# An antibody Fv against a plant COX assembly protein

The surface this antibody covers is mostly helical, mixing patches of leucine, valine and alanine with serines, glutamines and arginines. It belongs to a mitochondrial COX assembly protein from the plant order Zingiberales.

Target sequence: MGIEEGGGGASVAIPSGCGSLHRALLECHRRAGDPRQRSVLCRHLNRSLAECVVAECCPEESEAVRSLCSSAGTALKRSQCQRAQLALSVCLSSHQLPDS

Starting design: VH: EVQLLESGGGLVQPGGSLRLSCAASGITVPLINITYWVRQAPGKGLEWIGSIFIGFPDSTYYADSAKGRFTISRDNSKNTLYLQMNSLRAEDTAVYYCARFEITVSGERYLWGQGTLVTVSS VL: DIQMTQSPSSLSASVGDRVTITCQASESVTSYFLAWYQQKPGKAPKLLIYRASTLESGVPSRFSGSGSGTDFTLTISSLQPEDFATYYCQQGTSSSSKIFTFGGGTKVEIK

Co-folded model of the target and the binder:
Amino acid sequence: MGIEEGGGGASVAIPSGCGSLHRALLECHRRAGDPRQRSVLCRHLNRSLAECVVAECCPEESEAVRSLCSSAGTALKRSQCQRAQLALSVCLSSHQLPDS
Amino acid sequence: EVQLLESGGGLVQPGGSLRLSCAASGITVPLINITYWVRQAPGKGLEWIGSIFIGFPDSTYYADSAKGRFTISRDNSKNTLYLQMNSLRAEDTAVYYCARFEITVSGERYLWGQGTLVTVSS
Amino acid sequence: DIQMTQSPSSLSASVGDRVTITCQASESVTSYFLAWYQQKPGKAPKLLIYRASTLESGVPSRFSGSGSGTDFTLTISSLQPEDFATYYCQQGTSSSSKIFTFGGGTKVEIK
Repeated sequence: MGIEEGGGGASVAIPSGCGSLHRALLECHRRAGDPRQRSVLCRHLNRSLAECVVAECCPEESEAVRSLCSSAGTALKRSQCQRAQLALSVCLSSHQLPDS
Repeated sequence: EVQLLESGGGLVQPGGSLRLSCAASGITVPLINITYWVRQAPGKGLEWIGSIFIGFPDSTYYADSAKGRFTISRDNSKNTLYLQMNSLRAEDTAVYYCARFEITVSGERYLWGQGTLVTVSS
Repeated sequence: DIQMTQSPSSLSASVGDRVTITCQASESVTSYFLAWYQQKPGKAPKLLIYRASTLESGVPSRFSGSGSGTDFTLTISSLQPEDFATYYCQQGTSSSSKIFTFGGGTKVEIK
């Protein structure tokens, strides 16, 4: 459970489709002793939640990165990949709440 | 909170190799993680040498001065990035910084390590 | 590759002066990755401004950034003794194989 309750804050709302991962992560944090233990013990849940949030908030941009950013590619494909990466970054920034 | 720490610098002969590490301490699995290496030769400005956009899949990019000689890689289990430097030259002598742009649920941030010195000399 | 031309390369000013530093890109760049850094001798660069005009947390309000496209400006409205440093702009482009490049730096000296 986050400590920063009270609305209007500097946080991203967790999409409803990511709710079970979010609850699992909060439970993992509750069971872990300190922040360093949390970063190790809960890292797979952190990654799963992050991937879920990205896909739910910015699905088209996320799919574009996955399709255009293969490890092998032409100069054109690499340019398209970089453009997709910027678009995803910009999209995710637009989902940030004020006062972050 | 989250801090970056470079290591692995030292003295090496021309033609040699060296692997730098960039370890992140603290909690985060960011939504966006772009980590990059920047070097600064004695008395000179900052020079970007390469980047990795992590995940979706990993994408690496290199400056012309590094292309073909330097490789960025990562170890997910240790939250560590590496810069493998091969065929080193005197002009590669610099302080090497790792830096990161990340987007988290709390916002955006730019992180910098304190740097590690690489000296390429006979 | 995108070239960032930073002006002036050095300047000397008195405490209280307004200082203006510019960066010009060889082609249009996104403001999204446009950042300004302060670097003091022996230290890593410290972020001042990101997204061209957003002040980083903990940075004094005398620092401000503006511009878009090819022309960007860092302003220090009233120079303080602790502002002796070298300042760098940094860009990231959406269409280049390079993600970040830096301007040549501006060394600010206090009279």

None of these antibodies has been made or assayed; structures and binding effects alike are predictions. Numbering is sequential along each chain, not by an antibody scheme. Binder residues are labelled VH or VL, and unlabelled residues are the target's. Each variant is built from and compared with the working design, the best so far.

## VH CDR1, VL CDR3 and their surroundings

We begin with alanine in place of VH Leu31, which rests against Ala50, Val53, Val54 and Leu92, and valine in place of VL Ser96, whose backbone hydrogen-bonds to Gln82. The result is a large predicted loss, with no reliable binding arrangement. Alanine may be too small for that hydrophobic patch, though the valine could share the blame.

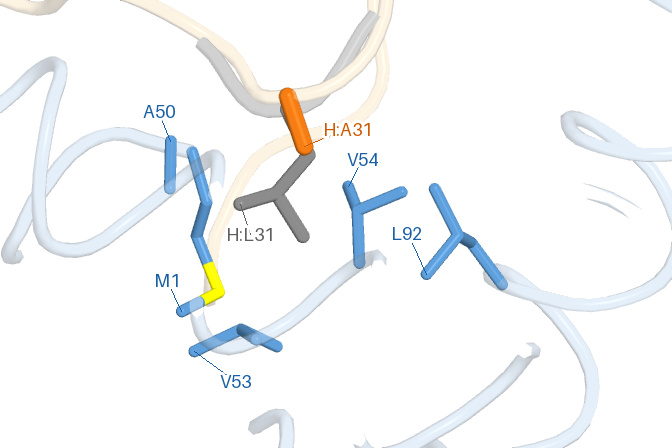
Alanine in place of VH Leu31 near Ala50, Val53, Val54 and Leu92, with the old side chain gray, the new one orange and target residues blue. Dashes in these pictures mark polar contacts in a single prediction; the text goes by what most predictions agree on, which may be fewer bonds.

The next variant has isoleucine in place of VH Val29, which touches Asn46; isoleucine in place of VH Arg109, which has no lasting contact; and proline in place of VL Ser96, the partner of Gln82. The modelled interaction gets stronger, and this becomes the working design. VH Ile29 reaches Leu25 and Leu49, VL Pro96 meets Ser79, and VH Ile109 stays unengaged. Burying isoleucine against two leucines is a plausible source of the gain.

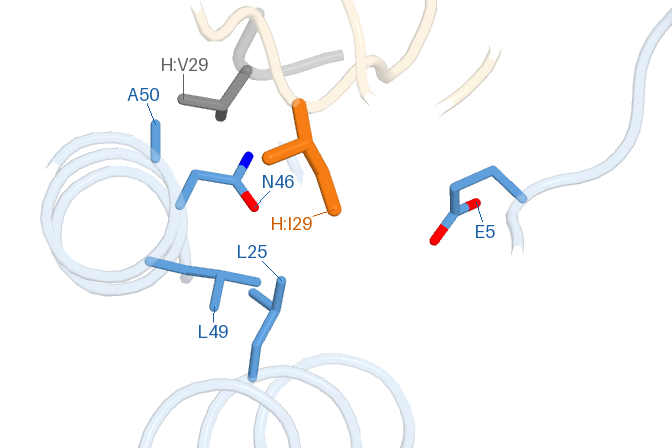
Isoleucine in place of VH Val29 near Leu25, Asn46 and Leu49, with the old binder overlaid on the new pose.

Now take glutamate in place of VH Gly55, which grazes Arg47, and threonine in place of both VH Val105 and VH Ser106. The valine pairs backbones with Val12 and touches Ile14; the serine brushes Ala10 and Ser11. By the model, this variant is far less likely to bind. No dependable complex emerges, so contacts cannot explain why.

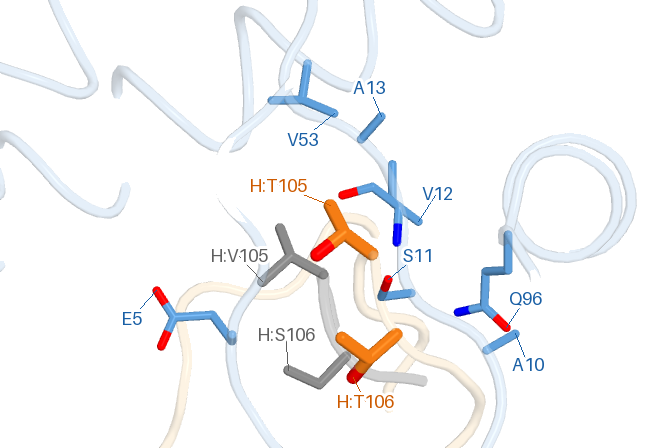
Threonines in place of VH Val105 and VH Ser106, overlaid on the earlier pose near Ala10, Ser11 and Val12.

In VH CDR1, consider valine in place of VH Pro30, which just reaches Ala50, and isoleucine in place of VH Leu31, now against Val12, Ala50, Val53, Val54 and Leu92. The pair brings a predicted gain and is carried forward. The backbone of VH Val30 hydrogen-bonds to Asn46, VH Ile31 sits on Ala50 and Val53, and VH Phe56 trades Val65 for Ala50 and Glu51. Contacts with Pro35 and Leu49 drop away. Removing proline frees a backbone NH and may let the loop settle better.

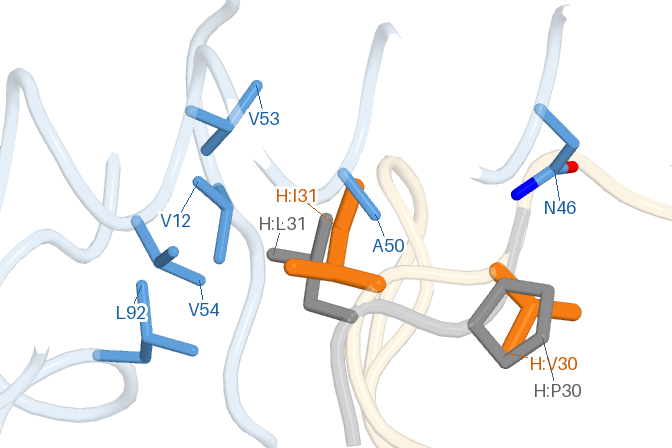
Valine in place of VH Pro30 and isoleucine in place of VH Leu31, near Asn46, Ala50, Val53 and Leu92.

The light chain next takes phenylalanine in place of VL Tyr50, a framework residue without a steady partner; glutamine in place of VL Ser94, which hydrogen-bonds to Gln82 and touches Arg83; and threonine in place of VL Ile99, which lies against Gln82 and Leu86. This is expected to be a stronger binder, and all three join the working design. VL Thr99 hydrogen-bonds to Gln82, which VL Gln94 only skims, while VL Phe50 remains unengaged. VL Thr30 and VL Tyr32 gain contact with Leu86, and the tyrosine bonds to the Ser89 backbone. A small polar residue may suit Gln82 while letting VL CDR1 move closer.

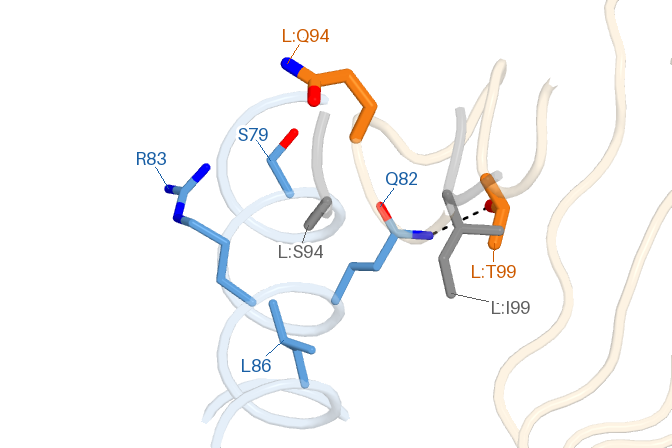
Glutamine in place of VL Ser94 and threonine in place of VL Ile99, near Gln82, Arg83 and Leu86.

## The helix around Ser89 and Ser93

VL Tyr32 lies across Leu86, Ser89, Val90 and Ser93, hydrogen-bonding to Ser93 and the Ser89 backbone. One variant puts arginine in place of this tyrosine and isoleucine in place of VH Gly26, which grazes Pro35. The modelled interaction gets weaker. VH Ile26 reaches Ser39, and VL Arg32 bonds to Ser93 and touches Ser94 but leaves Leu86, Ser89 and Val90. VL Phe33 takes over some of that surface, while contacts with Arg38 and Arg78 are lost elsewhere. A flexible, charged chain probably covers this helix less well than a ring.

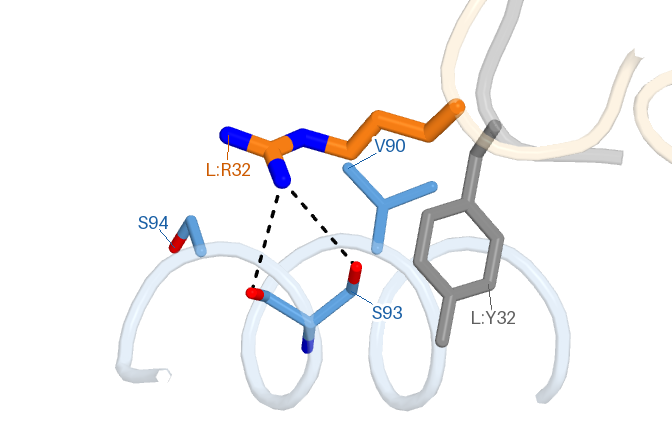
Arginine in place of VL Tyr32 near Val90, Ser93 and Ser94, with the old binder overlaid on the new pose.

Another variant combines phenylalanine in place of VL Tyr32; glutamate in place of VH Phe56, which covers Ala50, Glu51 and Val54; and leucine in place of VH Ile103, which touches Ser89 and Leu92. A large predicted loss follows, without a trustworthy pose. Plausible costs are the missing tyrosine hydroxyl and a negative charge beside Glu51.

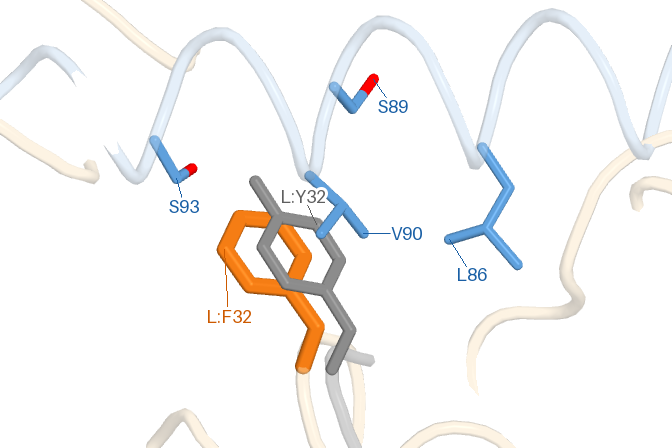
Phenylalanine in place of VL Tyr32, overlaid on the earlier pose near Leu86, Ser89, Val90 and Ser93.

Next come methionine in place of VH Ile103, on Ser89 and Leu92, and asparagine in place of VL Pro96, now against Arg78 and Ser79. This is expected to be a weaker binder. VH Met103 adds Val12 and Ser93, but VL Asn96 has no steady contact and VH Glu108 loses its hydrogen bond to Ser93. Such losses appear to outweigh the additions, even a new bond from VL Arg51 to Gln96.

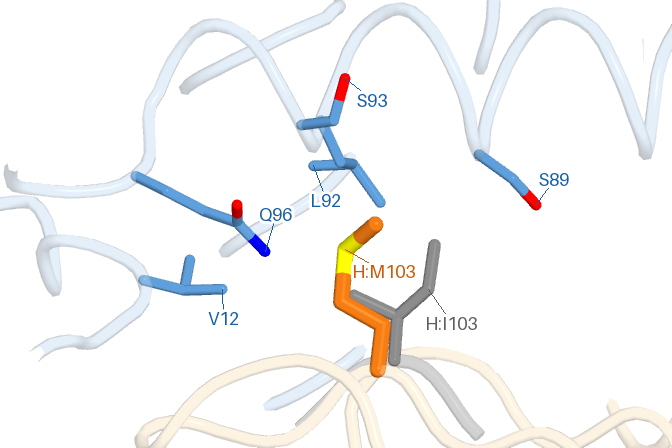
Methionine in place of VH Ile103, near Val12, Ser89, Leu92 and Ser93.

Two isoleucines share Leu92: VH Ile31, which also touches Ala50 and Val53, and VH Ile103, which also touches Ser89. With leucine in place of each, the variant is less likely to bind, by the model. VH Leu31 adds Val54, and VH Leu103 trades Ser89 for Ser93. VH Val30 loses its bond to Asn46, and VH Phe56 returns from Ala50 and Glu51 to Val65. These reversals suggest that side-chain branching at VH position 31 helps place nearby residues.

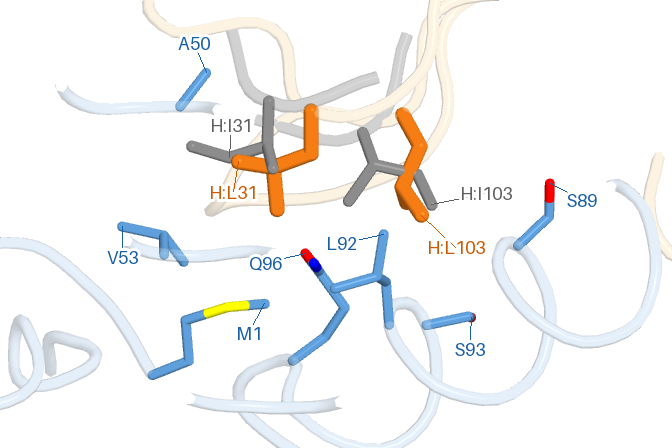
Leucines in place of VH Ile31 and VH Ile103, near Ala50, Val53, Ser89 and Leu92.

Now try aspartate in place of VH Val30, whose backbone bonds to Asn46, and histidine in place of VL Tyr32, which spans Leu86 to Ser93. The modelled interaction gets much weaker. VH Asp30 forms a salt bridge with Arg43, VL His32 moves to Ser93 and Ser94, and the whole binder shifts, losing packing against Arg78 and Leu86. The salt bridge apparently cannot pay for that displacement.

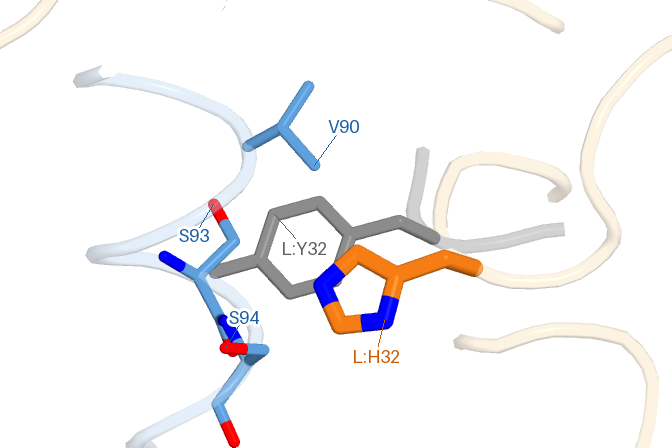
Histidine in place of VL Tyr32 near Val90, Ser93 and Ser94, with the old binder overlaid on the new pose.

## The surface under the heavy-chain loops

Three mutations fall within VH CDR1: leucine in place of VH Ile27, on Pro35 and Arg38; leucine in place of VH Ile29, on Leu25 and Leu49; and valine in place of VH Ile31, on Ala50, Val53 and Leu92. The predicted loss is large. VH Leu27 only brushes His29 and Ser39, VH Leu29 loses Leu25, and VH Val31 loses Val53. All three remain hydrophobic, so shape and reach are the likely issue.

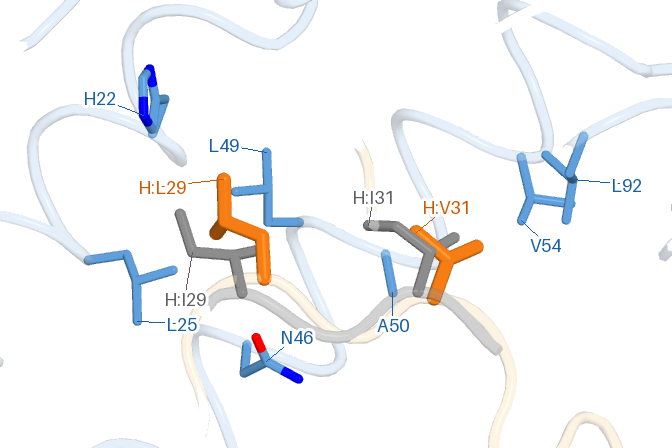
Leucine in place of VH Ile29 and valine in place of VH Ile31, near Leu25, Leu49, Ala50 and Leu92.

Consider tyrosine in place of VH Gly55, lightly touching Arg47; glycine in place of VH Ile103, on Ser89 and Leu92; and histidine in place of VH Gly107, whose backbone bonds to Gln96. Binding becomes far less likely, by the model, and no convincing pose is found. The rings may not fit where glycines sit, and removing the isoleucine probably leaves a gap.

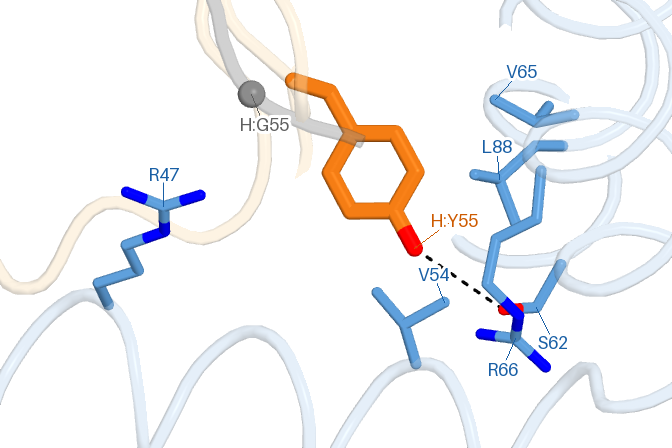
Tyrosine in place of VH Gly55, near Arg47, Val54, Val65 and Arg66.

At two target glutamines, a variant has asparagine in place of VH Phe53, which rests on Gln85, and glycine in place of VL Thr93, which rests on Gln82. Predicted binding is essentially unchanged, and the working design stays. VH Asn53 keeps the Gln85 contact and adds a hydrogen bond, while VL Gly93 only skims Gln82 and Leu86. The new bond may offset reduced packing.

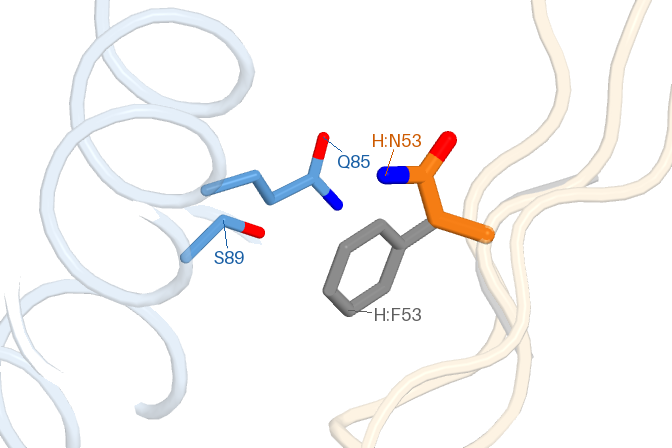
Asparagine in place of VH Phe53, near Gln85 and Ser89.

The next variant carries tryptophan in place of VH Ile29, on Leu25 and Leu49; histidine in place of VH Pro57, on Cys69 and Ser70; and aspartate in place of VH Glu108, which hydrogen-bonds to Ser93. It is expected to be a much weaker binder. Its placement is uncertain, but tryptophan may crowd the leucines, and aspartate may fall short of Ser93.

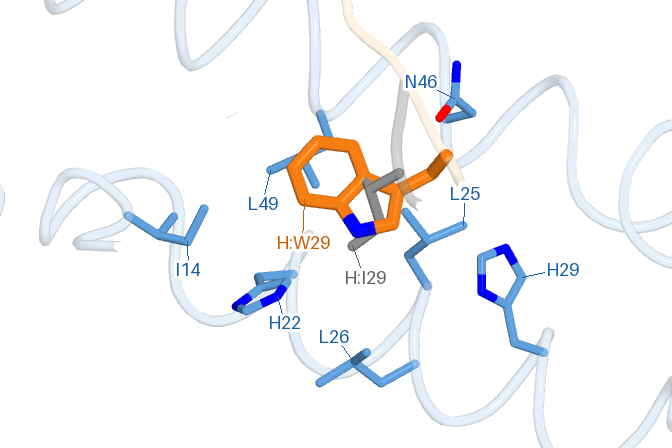
Tryptophan in place of VH Ile29, near His22, Leu25, Leu26 and Leu49.

Then take valine in place of VH Thr28, which grazes Asn46; aspartate in place of VH Phe56, on Ala50, Glu51 and Val54; and phenylalanine in place of VH Ser106, now bonded to the Gly9 backbone. These give a large predicted loss and no well-defined complex. Again an acid near Glu51 is suspect, and phenylalanine lacks the serine's hydroxyl.

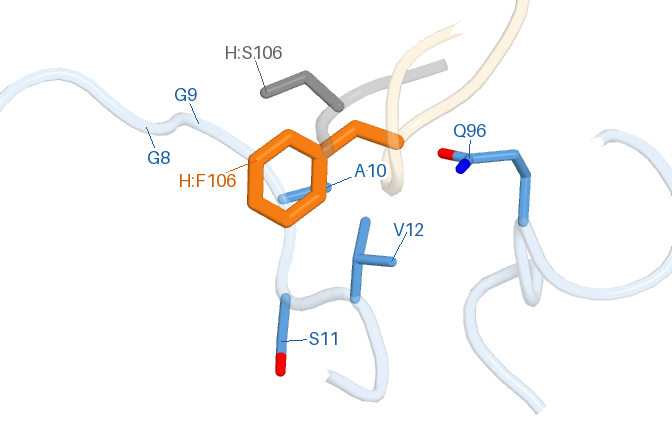
Phenylalanine in place of VH Ser106, overlaid on the earlier pose near Gly9, Ala10, Ser11 and Gln96.

## The surface under the light-chain loops

Here the mutations are isoleucine in place of VL Tyr32, along Leu86 to Ser93, and serine in place of VL Pro96, on Arg78 and Ser79. The modelled interaction weakens. VL Ile32 only brushes Val90, Ser93 and Ser94, and VL Ser96 hardly reaches Gln82. VL Phe33 picks up Ser89 and Val90, and the VL Lys98 backbone bonds to Gln82, but these seem not to replace the lost tyrosine bonds and the packing on Arg78 and Leu86.

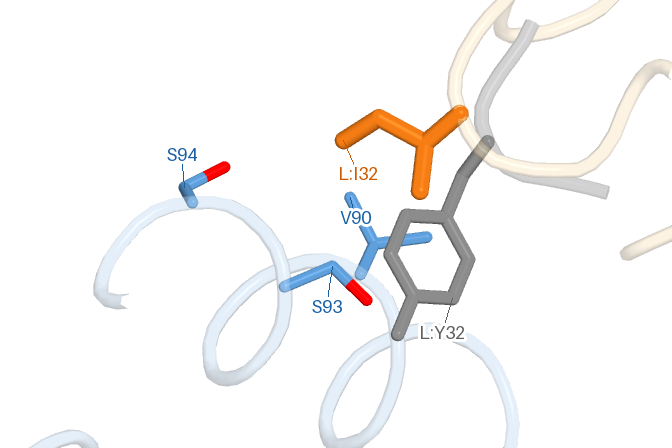
Isoleucine in place of VL Tyr32 near Val90, Ser93 and Ser94, with the old binder overlaid on the new pose.

## The whole interface

The best design is the fifth variant, predicted to bind far better than the start. It carries VH Ile29, VH Val30, VH Ile31 and VH Ile109, with VL Phe50, VL Gln94, VL Pro96 and VL Thr99.

Final design: VH: EVQLLESGGGLVQPGGSLRLSCAASGITIVIINITYWVRQAPGKGLEWIGSIFIGFPDSTYYADSAKGRFTISRDNSKNTLYLQMNSLRAEDTAVYYCARFEITVSGEIYLWGQGTLVTVSS VL: DIQMTQSPSSLSASVGDRVTITCQASESVTSYFLAWYQQKPGKAPKLLIFRASTLESGVPSRFSGSGSGTDFTLTISSLQPEDFATYYCQQGTQSPSKTFTFGGGTKVEIK

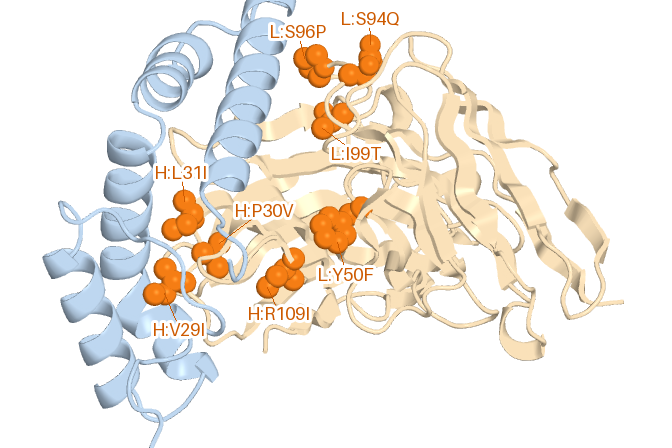
The final complex, with the target pale blue, the binder pale orange and side chains that differ from the start as orange spheres.

Every variant changes several residues, so preferences at single positions are inferences. The predictions favor closely fitted aliphatic side chains: VH Ile27 on Pro35 and Arg38, VH Ile29 on Leu25 and Leu49, VH Ile31 on Ala50, Val53 and Leu92, and VH Ile103 on Ser89 and Leu92. They also favor VH Phe56 over Ala50 and Val54, VL Pro96 against Arg78 and Ser79, and both the ring and hydroxyl of VL Tyr32 along Leu86 to Ser93.

Around these, the favored design supplies hydrogen bonds: VL Thr99 to Gln82, VH Ser59 and VH Tyr61 to Gln85, VH Glu108 to Ser93, and heavy-chain backbone to Asn46 and Gln96. VH position 53 appears to accept either a ring or an amide. The predictions argue against acids at VH position 56, bulky replacements for VH Gly55 and VH Gly107, substitutes for VL Tyr32, and shrinking, enlarging or rebranching the contacting isoleucines.